Mutating a minibinder against an N-acetyltransferase domain-containing protein

The target is an N-acetyltransferase domain-containing protein, modelled with this sequence: MVTIKEIEYGSLDALNKLYDELTGHPTKPQKLEAAFRSIQADSRYILLGAFVDGELLGSMMGIVCQDLVGECRPFMVIENVVVSSRSRRQGLGKKLIAALEAIAHERDCYYIMFVSGEKRKEAHIFYEAMGYREEKVEGYRKHLSSH

The starting minibinder is: NETRRFEAIARHGKDPNLVILDQYARDDFSVRVIKDGKEWSSPLEVLKSNDDAWELSAPELGIGVVFEKLSKNRHLIELEFQGKTYWAAVRV

Computed backbone of the complex, before any changes:
Amino acid sequence: MVTIKEIEYGSLDALNKLYDELTGHPTKPQKLEAAFRSIQADSRYILLGAFVDGELLGSMMGIVCQDLVGECRPFMVIENVVVSSRSRRQGLGKKLIAALEAIAHERDCYYIMFVSGEKRKEAHIFYEAMGYREEKVEGYRKHLSSH
Amino acid sequence: NETRRFEAIARHGKDPNLVILDQYARDDFSVRVIKDGKEWSSPLEVLKSNDDAWELSAPELGIGVVFEKLSKNRHLIELEFQGKTYWAAVRV
Repeated sequence: MVTIKEIEYGSLDALNKLYDELTGHPTKPQKLEAAFRSIQADSRYILLGAFVDGELLGSMMGIVCQDLVGECRPFMVIENVVVSSRSRRQGLGKKLIAALEAIAHERDCYYIMFVSGEKRKEAHIFYEAMGYREEKVEGYRKHLSSH
Repeated sequence: NETRRFEAIARHGKDPNLVILDQYARDDFSVRVIKDGKEWSSPLEVLKSNDDAWELSAPELGIGVVFEKLSKNRHLIELEFQGKTYWAAVRV
């Protein structure tokens, strides 16, 4: 049974392993817990997990950003997208995006965006299949530290 | 004792409907779908459940519902209806 839930403390170790699968570098548990406390205290952050028979196999984070343009409606940024390679055929990414879209609608967001590195071809194919091809924009990032 | 009602606009992309999910007991639900001025309603059969999620069905109407407790404050409704999947988030 596939279940979508907000991530809780009991899943942080599993989440860290999932991020390690994505990045090759696990986060120190104390840093992860401290950052998670900040996120939990802030209703702008929606950190979802996809569980298959109780095992965490995917996660996405939506961030609701207030806007001052037009009708001052918020928008959502999606980050920290990870789906385990063991679960590609179960549609977990699709369910996570649909859940975040439903939450974005409930929060009265007027658009959803994410930024993917130019080299992430598989991610680009996935997001376009999910309908994120209506408007492509150019993004620029400047790193402010070496790590 | 009390029926819990979860009411939301469920969407498939930009295509909306109104879904009302009533829970009378832990495993006792009914659904009401309102779309384009028409209404479908039925008791729901529980196919699977656990502490946080239910897979529900009204097979005579071709309705499927997955109801998930995302958190203390928010639930998720996935509605299969007329060959499309609709999604809604409900604040509690």

All structures and outcomes here are model predictions, and none has been tested by experiment.

Step 1 evaluates L70Y/L76Q/R91P, which hurts predicted binding badly. In the starting design, the first incumbent, Leu70 lies against target Ile4 and shares a backbone hydrogen bond with target Glu6. Leu76 covers target Ala99, and Arg91 forms a salt bridge with target Glu106. The variant cannot be placed reliably on the target. Proline tends to disrupt strands and glutamine is a poor partner for alanine, but any of the three mutations could be responsible.

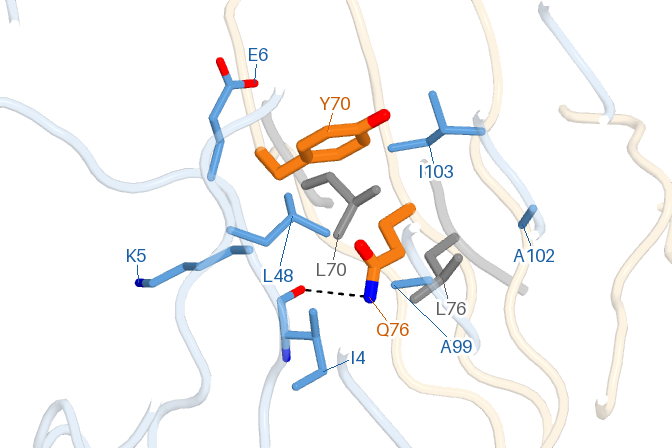
L70Y and L76Q near target Ile4, Glu6 and Ala99, with old side chains in gray, new ones in orange and target residues in blue. In every panel, a dashed line is a polar contact in that particular model; the discussion ignores those that don't recur across predictions.

In step 2, the R11K/K48F/E55D variant is expected to lose much of its affinity. The incumbent's Arg11 rests against target His105, while Glu55 meets target Met1 and Lys48 grazes it. Lysine and aspartate preserve the charges at 11 and 55 but shorten the reach, which may matter. With no dependable model of the complex, the cause stays open.

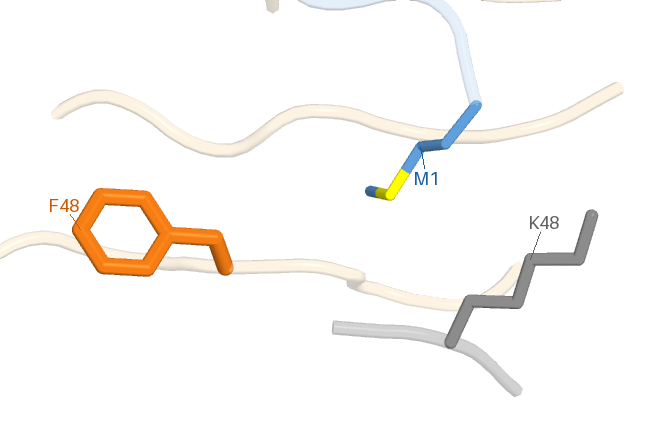
K48F beside target Met1, with the variant overlaid on the incumbent's pose.

In step 3, the modelled interaction of K48F/D52L loses strength against the incumbent. Phe48 makes fuller contact with target Met1, and binder Leu70 gains contacts with target Lys5 and Leu48. Leu52 still touches target Lys5 but cannot form the salt bridge that Asp52 makes with it. The added packing may be worth less than that charge pair.

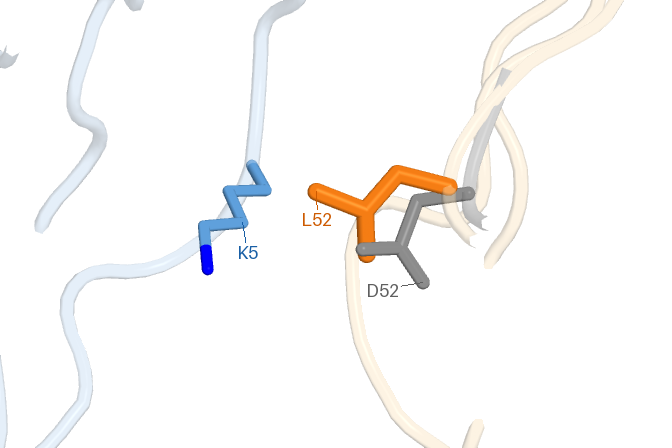
D52L beside target Lys5.

Step 4 tests A53G/R74Q/R91K, which hurts computed binding. The incumbent's Arg74 bridges two target acids, Glu6 and Glu106, and leans on target Ile103; Gln74 offers only a hydrogen bond to Glu106. Lys91 preserves its salt bridge, while Gly53 gives up faint contacts with target Met1 and Thr3. Elsewhere, binder Lys14 pairs with target Glu134 and binder Glu68 loses its packing against target Ile4. The reduced role of position 74 is one plausible cause.

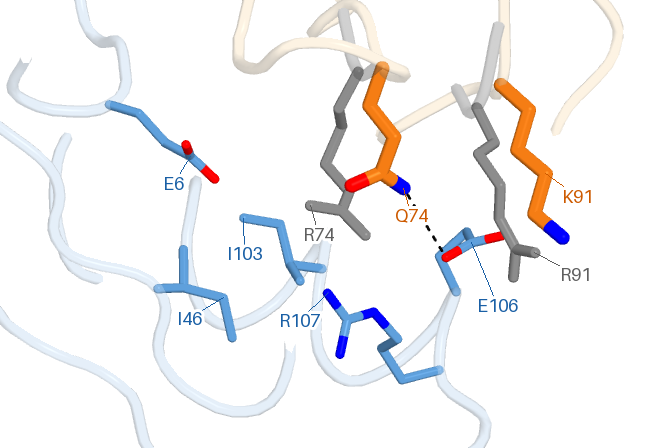
R74Q and R91K with target Glu6, Ile103, Glu106 and Arg107.

The N1D/Y24D/W87Y variant of step 5 is predicted to keep about the same affinity, and the incumbent stays. Binder positions 1 and 24 make no lasting contact before or after. Trp87 touches target Lys95 and Ala98, whereas the smaller Tyr87 reaches only Ala98, and Arg74 loses its salt bridge to target Glu6. A smaller aromatic ring appears sufficient at 87.

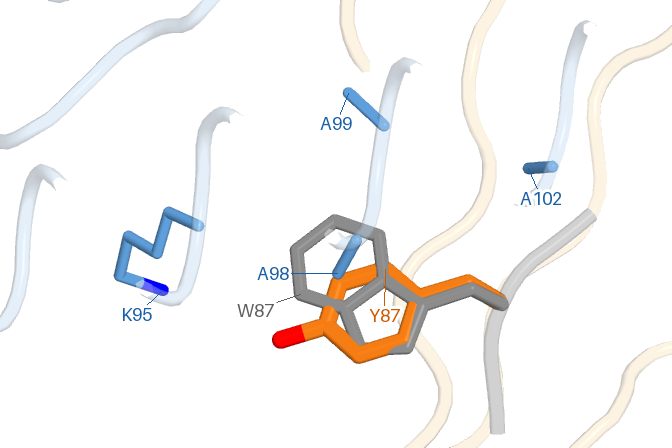
W87Y with target Lys95, Ala98, Ala99 and Ala102.

In step 6, the predicted interaction of D52Q/R74V is weaker than the incumbent's. Gln52 stays beside target Lys5 without a salt bridge, and the short Val74 retains none of arginine's contacts. As in step 3, removing the charge at 52 accompanies a loss, though the valine could equally be the cause.

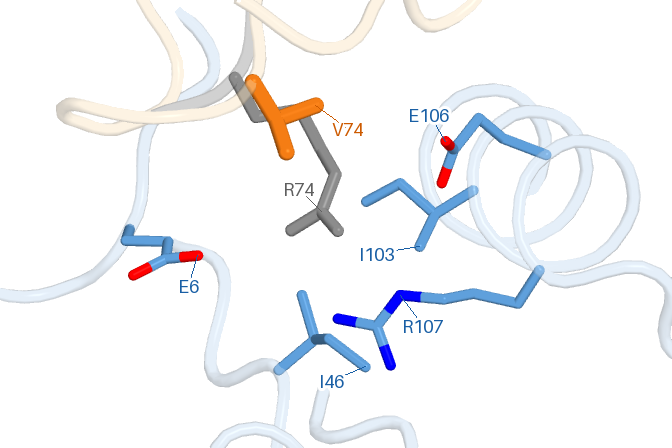
R74V with target Glu6, Ile103 and Glu106.

Step 7 evaluates R11Y/W87Y, which neither helps nor hurts predicted binding appreciably. Tyr11 takes over arginine's contact with target His105, Tyr87 again sits on target Ala98, and binder Ser71 gains a hydrogen bond to target Glu6. Arginine and tyrosine both end in flat groups that can lie against a histidine, which may explain the tolerance. Neither mutation is carried forward from this step.

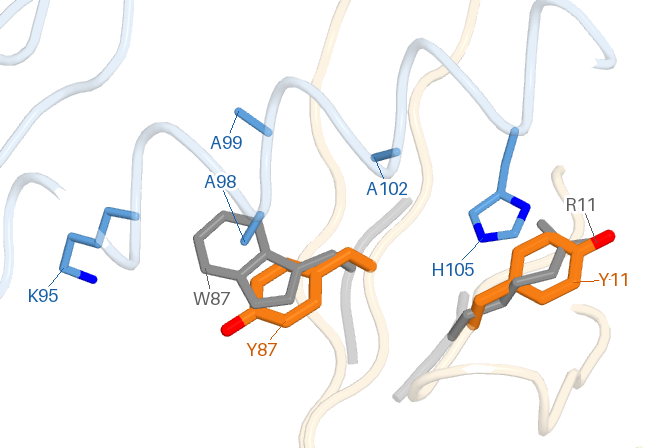
W87Y and R11Y with target Lys95, Ala98 and His105.

In step 8, S49G/L76E is expected to lose a great deal of affinity. Ser49 only brushes target Met1 in the incumbent, while Leu76 covers target Ala99. No reliable bound arrangement emerges for the variant. Burying glutamate against a nonpolar patch would carry the cost of stripping water from its charge, and glycine may also loosen its own strand.

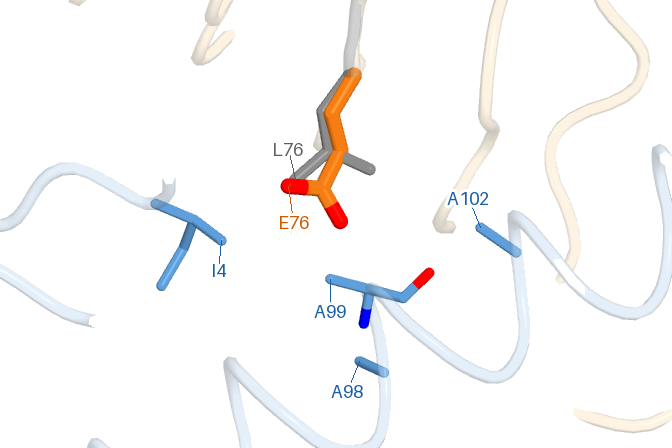
L76E near target Ile4, Ala98, Ala99 and Ala102, with the variant overlaid on the incumbent's pose.

In step 9, the computed interaction of K48W/W87D/R91H loses much of its strength. The model settles on no trustworthy complex, so only the old contacts offer clues. Aspartate removes the ring that lies over target Lys95 and Ala98. Histidine, short and mostly neutral, is unlikely to replace the salt bridge to target Glu106, and tryptophan adds bulk near target Met1.

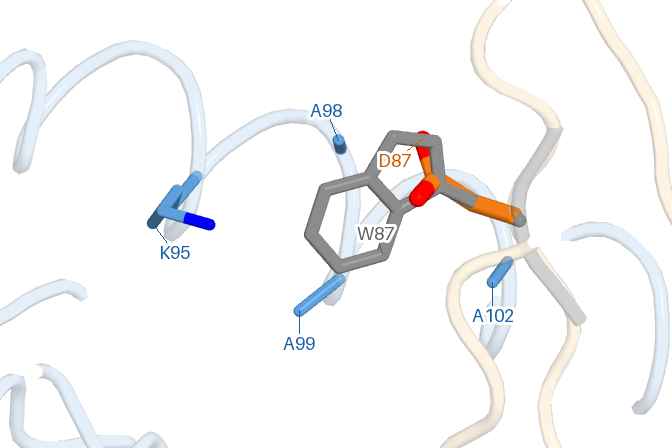
W87D near target Lys95 and Ala98, with the variant overlaid on the incumbent's pose.

Step 10 tests E55L/R74L, which leaves modelled binding about level and the incumbent in place. Leu55 only skims target Met1. Leu74 gives up both of arginine's salt bridges but stays against target Ile103, and it removes a positive charge from beside target Arg107. Those bridges therefore look dispensable, perhaps provided the side chain still reaches Ile103, which glutamine and valine do not.

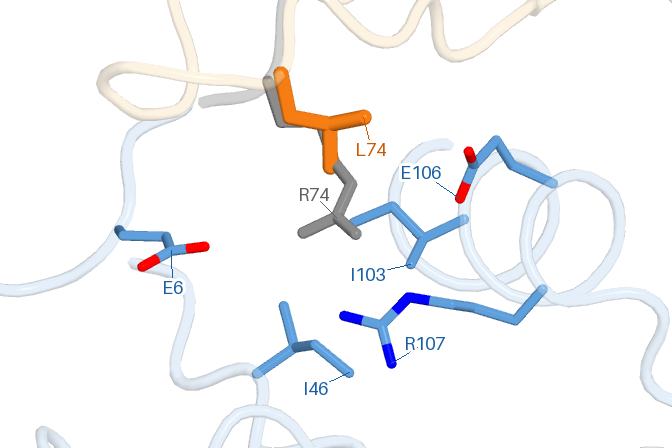
R74L with target Glu6, Ile103, Glu106 and Arg107.

The E68S/L70S/A89R variant of step 11 is predicted to lose affinity. The binder shifts: Ser68 has only faint contact with the target strand from Thr3 to Lys5, and Ser70 and Ser71 hydrogen bond to target Glu8. Arg89 leaves target Ala102 and pairs with target Glu6 and Glu106, close to the like charge of target Arg107. The new polar contacts apparently fail to make up for the packing and backbone hydrogen bonds lost at 68 and 70.

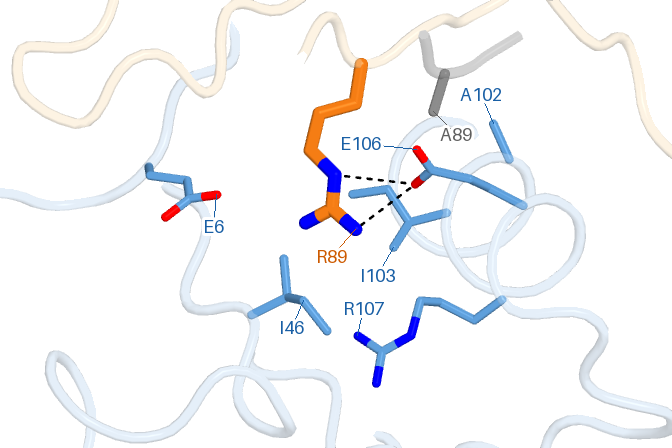
A89R with target Glu6, Ala102, Ile103, Glu106 and Arg107.

In step 12, the predicted interaction of R11Y/E68Y/W87Y gains greatly in strength, and this variant becomes the incumbent. Tyr11 and Tyr87 make the same contacts as in step 7, where that pair is neutral, so the comparison points to E68Y. Tyr68 lies against target Thr3 and Ile4 as glutamate does, but without the hydrogen bond to the Ile4 backbone. The contacts alone do not explain the gain; a broad, uncharged ring may cover this strand at a lower desolvation cost.

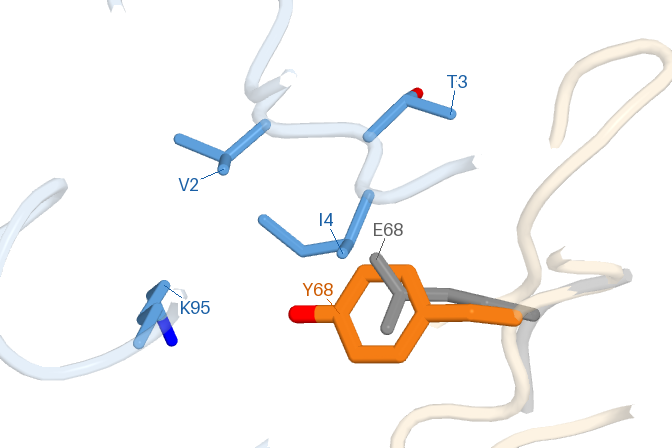
E68Y with target Val2, Thr3, Ile4 and Lys95.

Step 13 evaluates Y11V/A89P, which hurts predicted binding severely. Val11 touches target Ala102 instead of His105, and Pro89 contacts only Ala102, where alanine also reaches target Ile103. Binder Asn50 loses a hydrogen bond to target Thr3, and Arg91 loses its packing against target Glu106. Proline lacks the backbone NH used in strand pairing and may distort the sheet, while valine may be too short for His105.

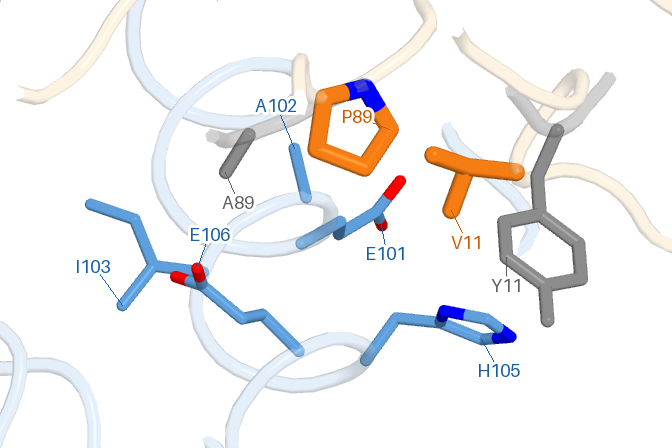
A89P and Y11V with target Ala102, Ile103, His105 and Glu106.

In step 14, Y11R/R74L is expected to gain affinity, and it becomes the incumbent. The restored Arg11 keeps the contact with target His105. Leu74 rests on target Ile103, now joined by binder Leu70, and Ala89 gains contact with target Glu106. A tighter hydrophobic cluster and less repulsion from target Arg107 could explain the gain. However, R74L brings no gain alongside E55L in step 10, so its value may depend on context, and neither mutation is isolated here.

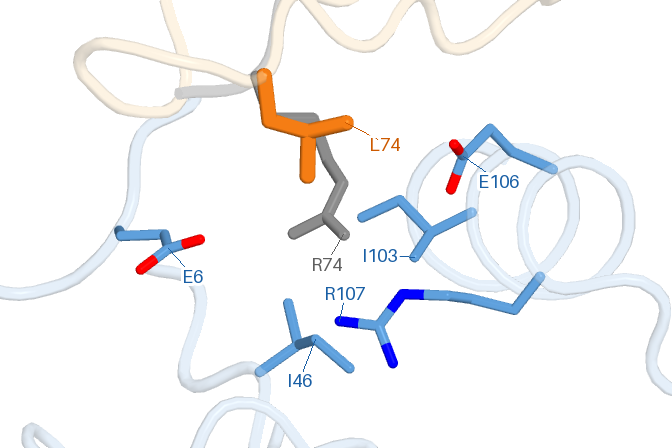
R74L among target Glu6, Ile46, Ile103, Glu106 and Arg107.

In step 15, the modelled interaction of N50S/L70W/R91Q is far weaker than the incumbent's. The binder moves, with Trp70 touching target Lys5, Glu6, Leu48 and Ile103 but giving up Ile4 and the backbone pairing with Glu6. Ser50 loses the hydrogen bond to target Thr3, and Gln91 meets target Glu106 without a salt bridge. Binder Asp52 also parts from target Lys5, although Ser71 and Lys72 find new hydrogen bonds. The bulky ring may be pushing the strands out of alignment.

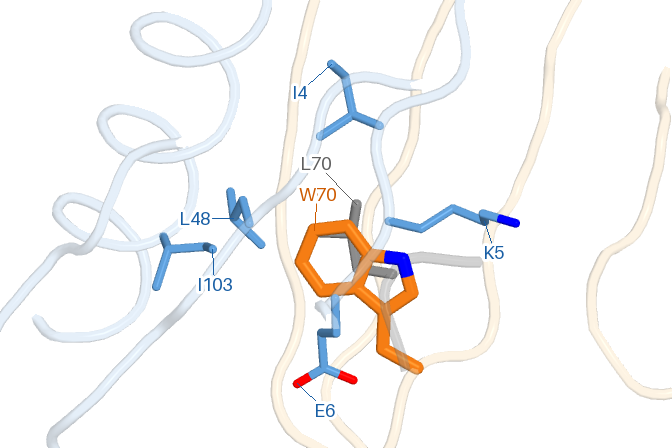
L70W with target Ile4, Lys5, Glu6, Leu48 and Ile103.

Step 16 tests S49F/A53L/R91E, which hurts computed binding badly. In the incumbent, Ser49 grazes target Met1 and Ala53 fits against target Thr3, so larger side chains could crowd that end of the interface. Glu91 would face target Glu106 with a like charge. Both explanations are tentative, because the variant's position on the target is uncertain.

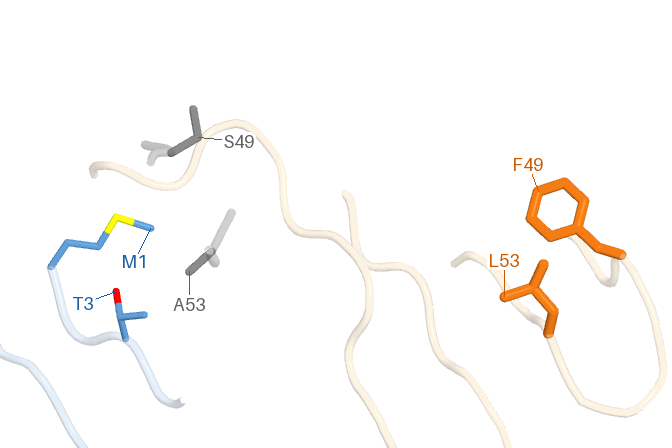
A53L and S49F near target Met1 and Thr3, with the variant overlaid on the incumbent's pose.

The best design overall comes from step 14. It differs from the start by E68Y/R74L/W87Y and is predicted to bind far better, with a confidently modelled interface.

Its sequence is: NETRRFEAIARHGKDPNLVILDQYARDDFSVRVIKDGKEWSSPLEVLKSNDDAWELSAPELGIGVVFYKLSKNLHLIELEFQGKTYYAAVRV

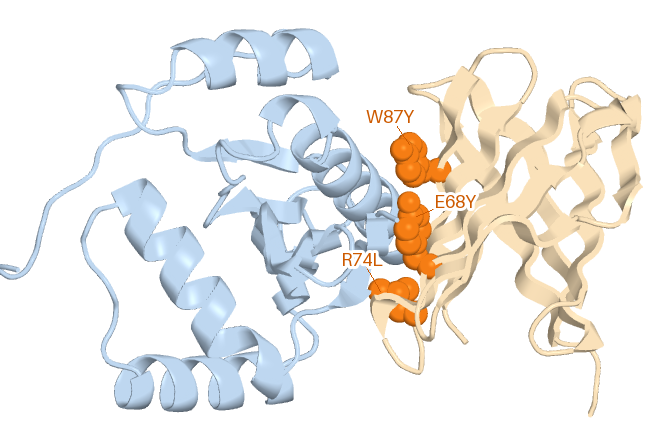
The whole final complex, with the target in pale blue, the binder in pale orange and the side chains of E68Y/R74L/W87Y as orange spheres.

The predictions favor a binder sheet that covers the target's N-terminal strand and the neighbouring helix with a largely nonpolar centre. The clearest preference is for tyrosine over glutamate at binder position 68, against target Thr3 and Ile4. Leucine suits 70, where the backbone pairs with target Glu6, as well as 74 against target Ile103 and 76 against target Ala99. A small alanine fits at 89, tyrosine or tryptophan serves at 87, and arginine or tyrosine at 11 reaches target His105.

Around that centre, the favored design keeps complementary charges: binder Asp52 with target Lys5, Arg91 with target Glu106, and the never-mutated Glu78 with target Lys95. Because the losing mutations come in groups, the warnings are provisional. The predictions favor avoiding proline in the contacting strands, polar residues at 76, much larger or smaller residues at 70, aspartate at 87, and loss or reversal of the charges at 52 and 91.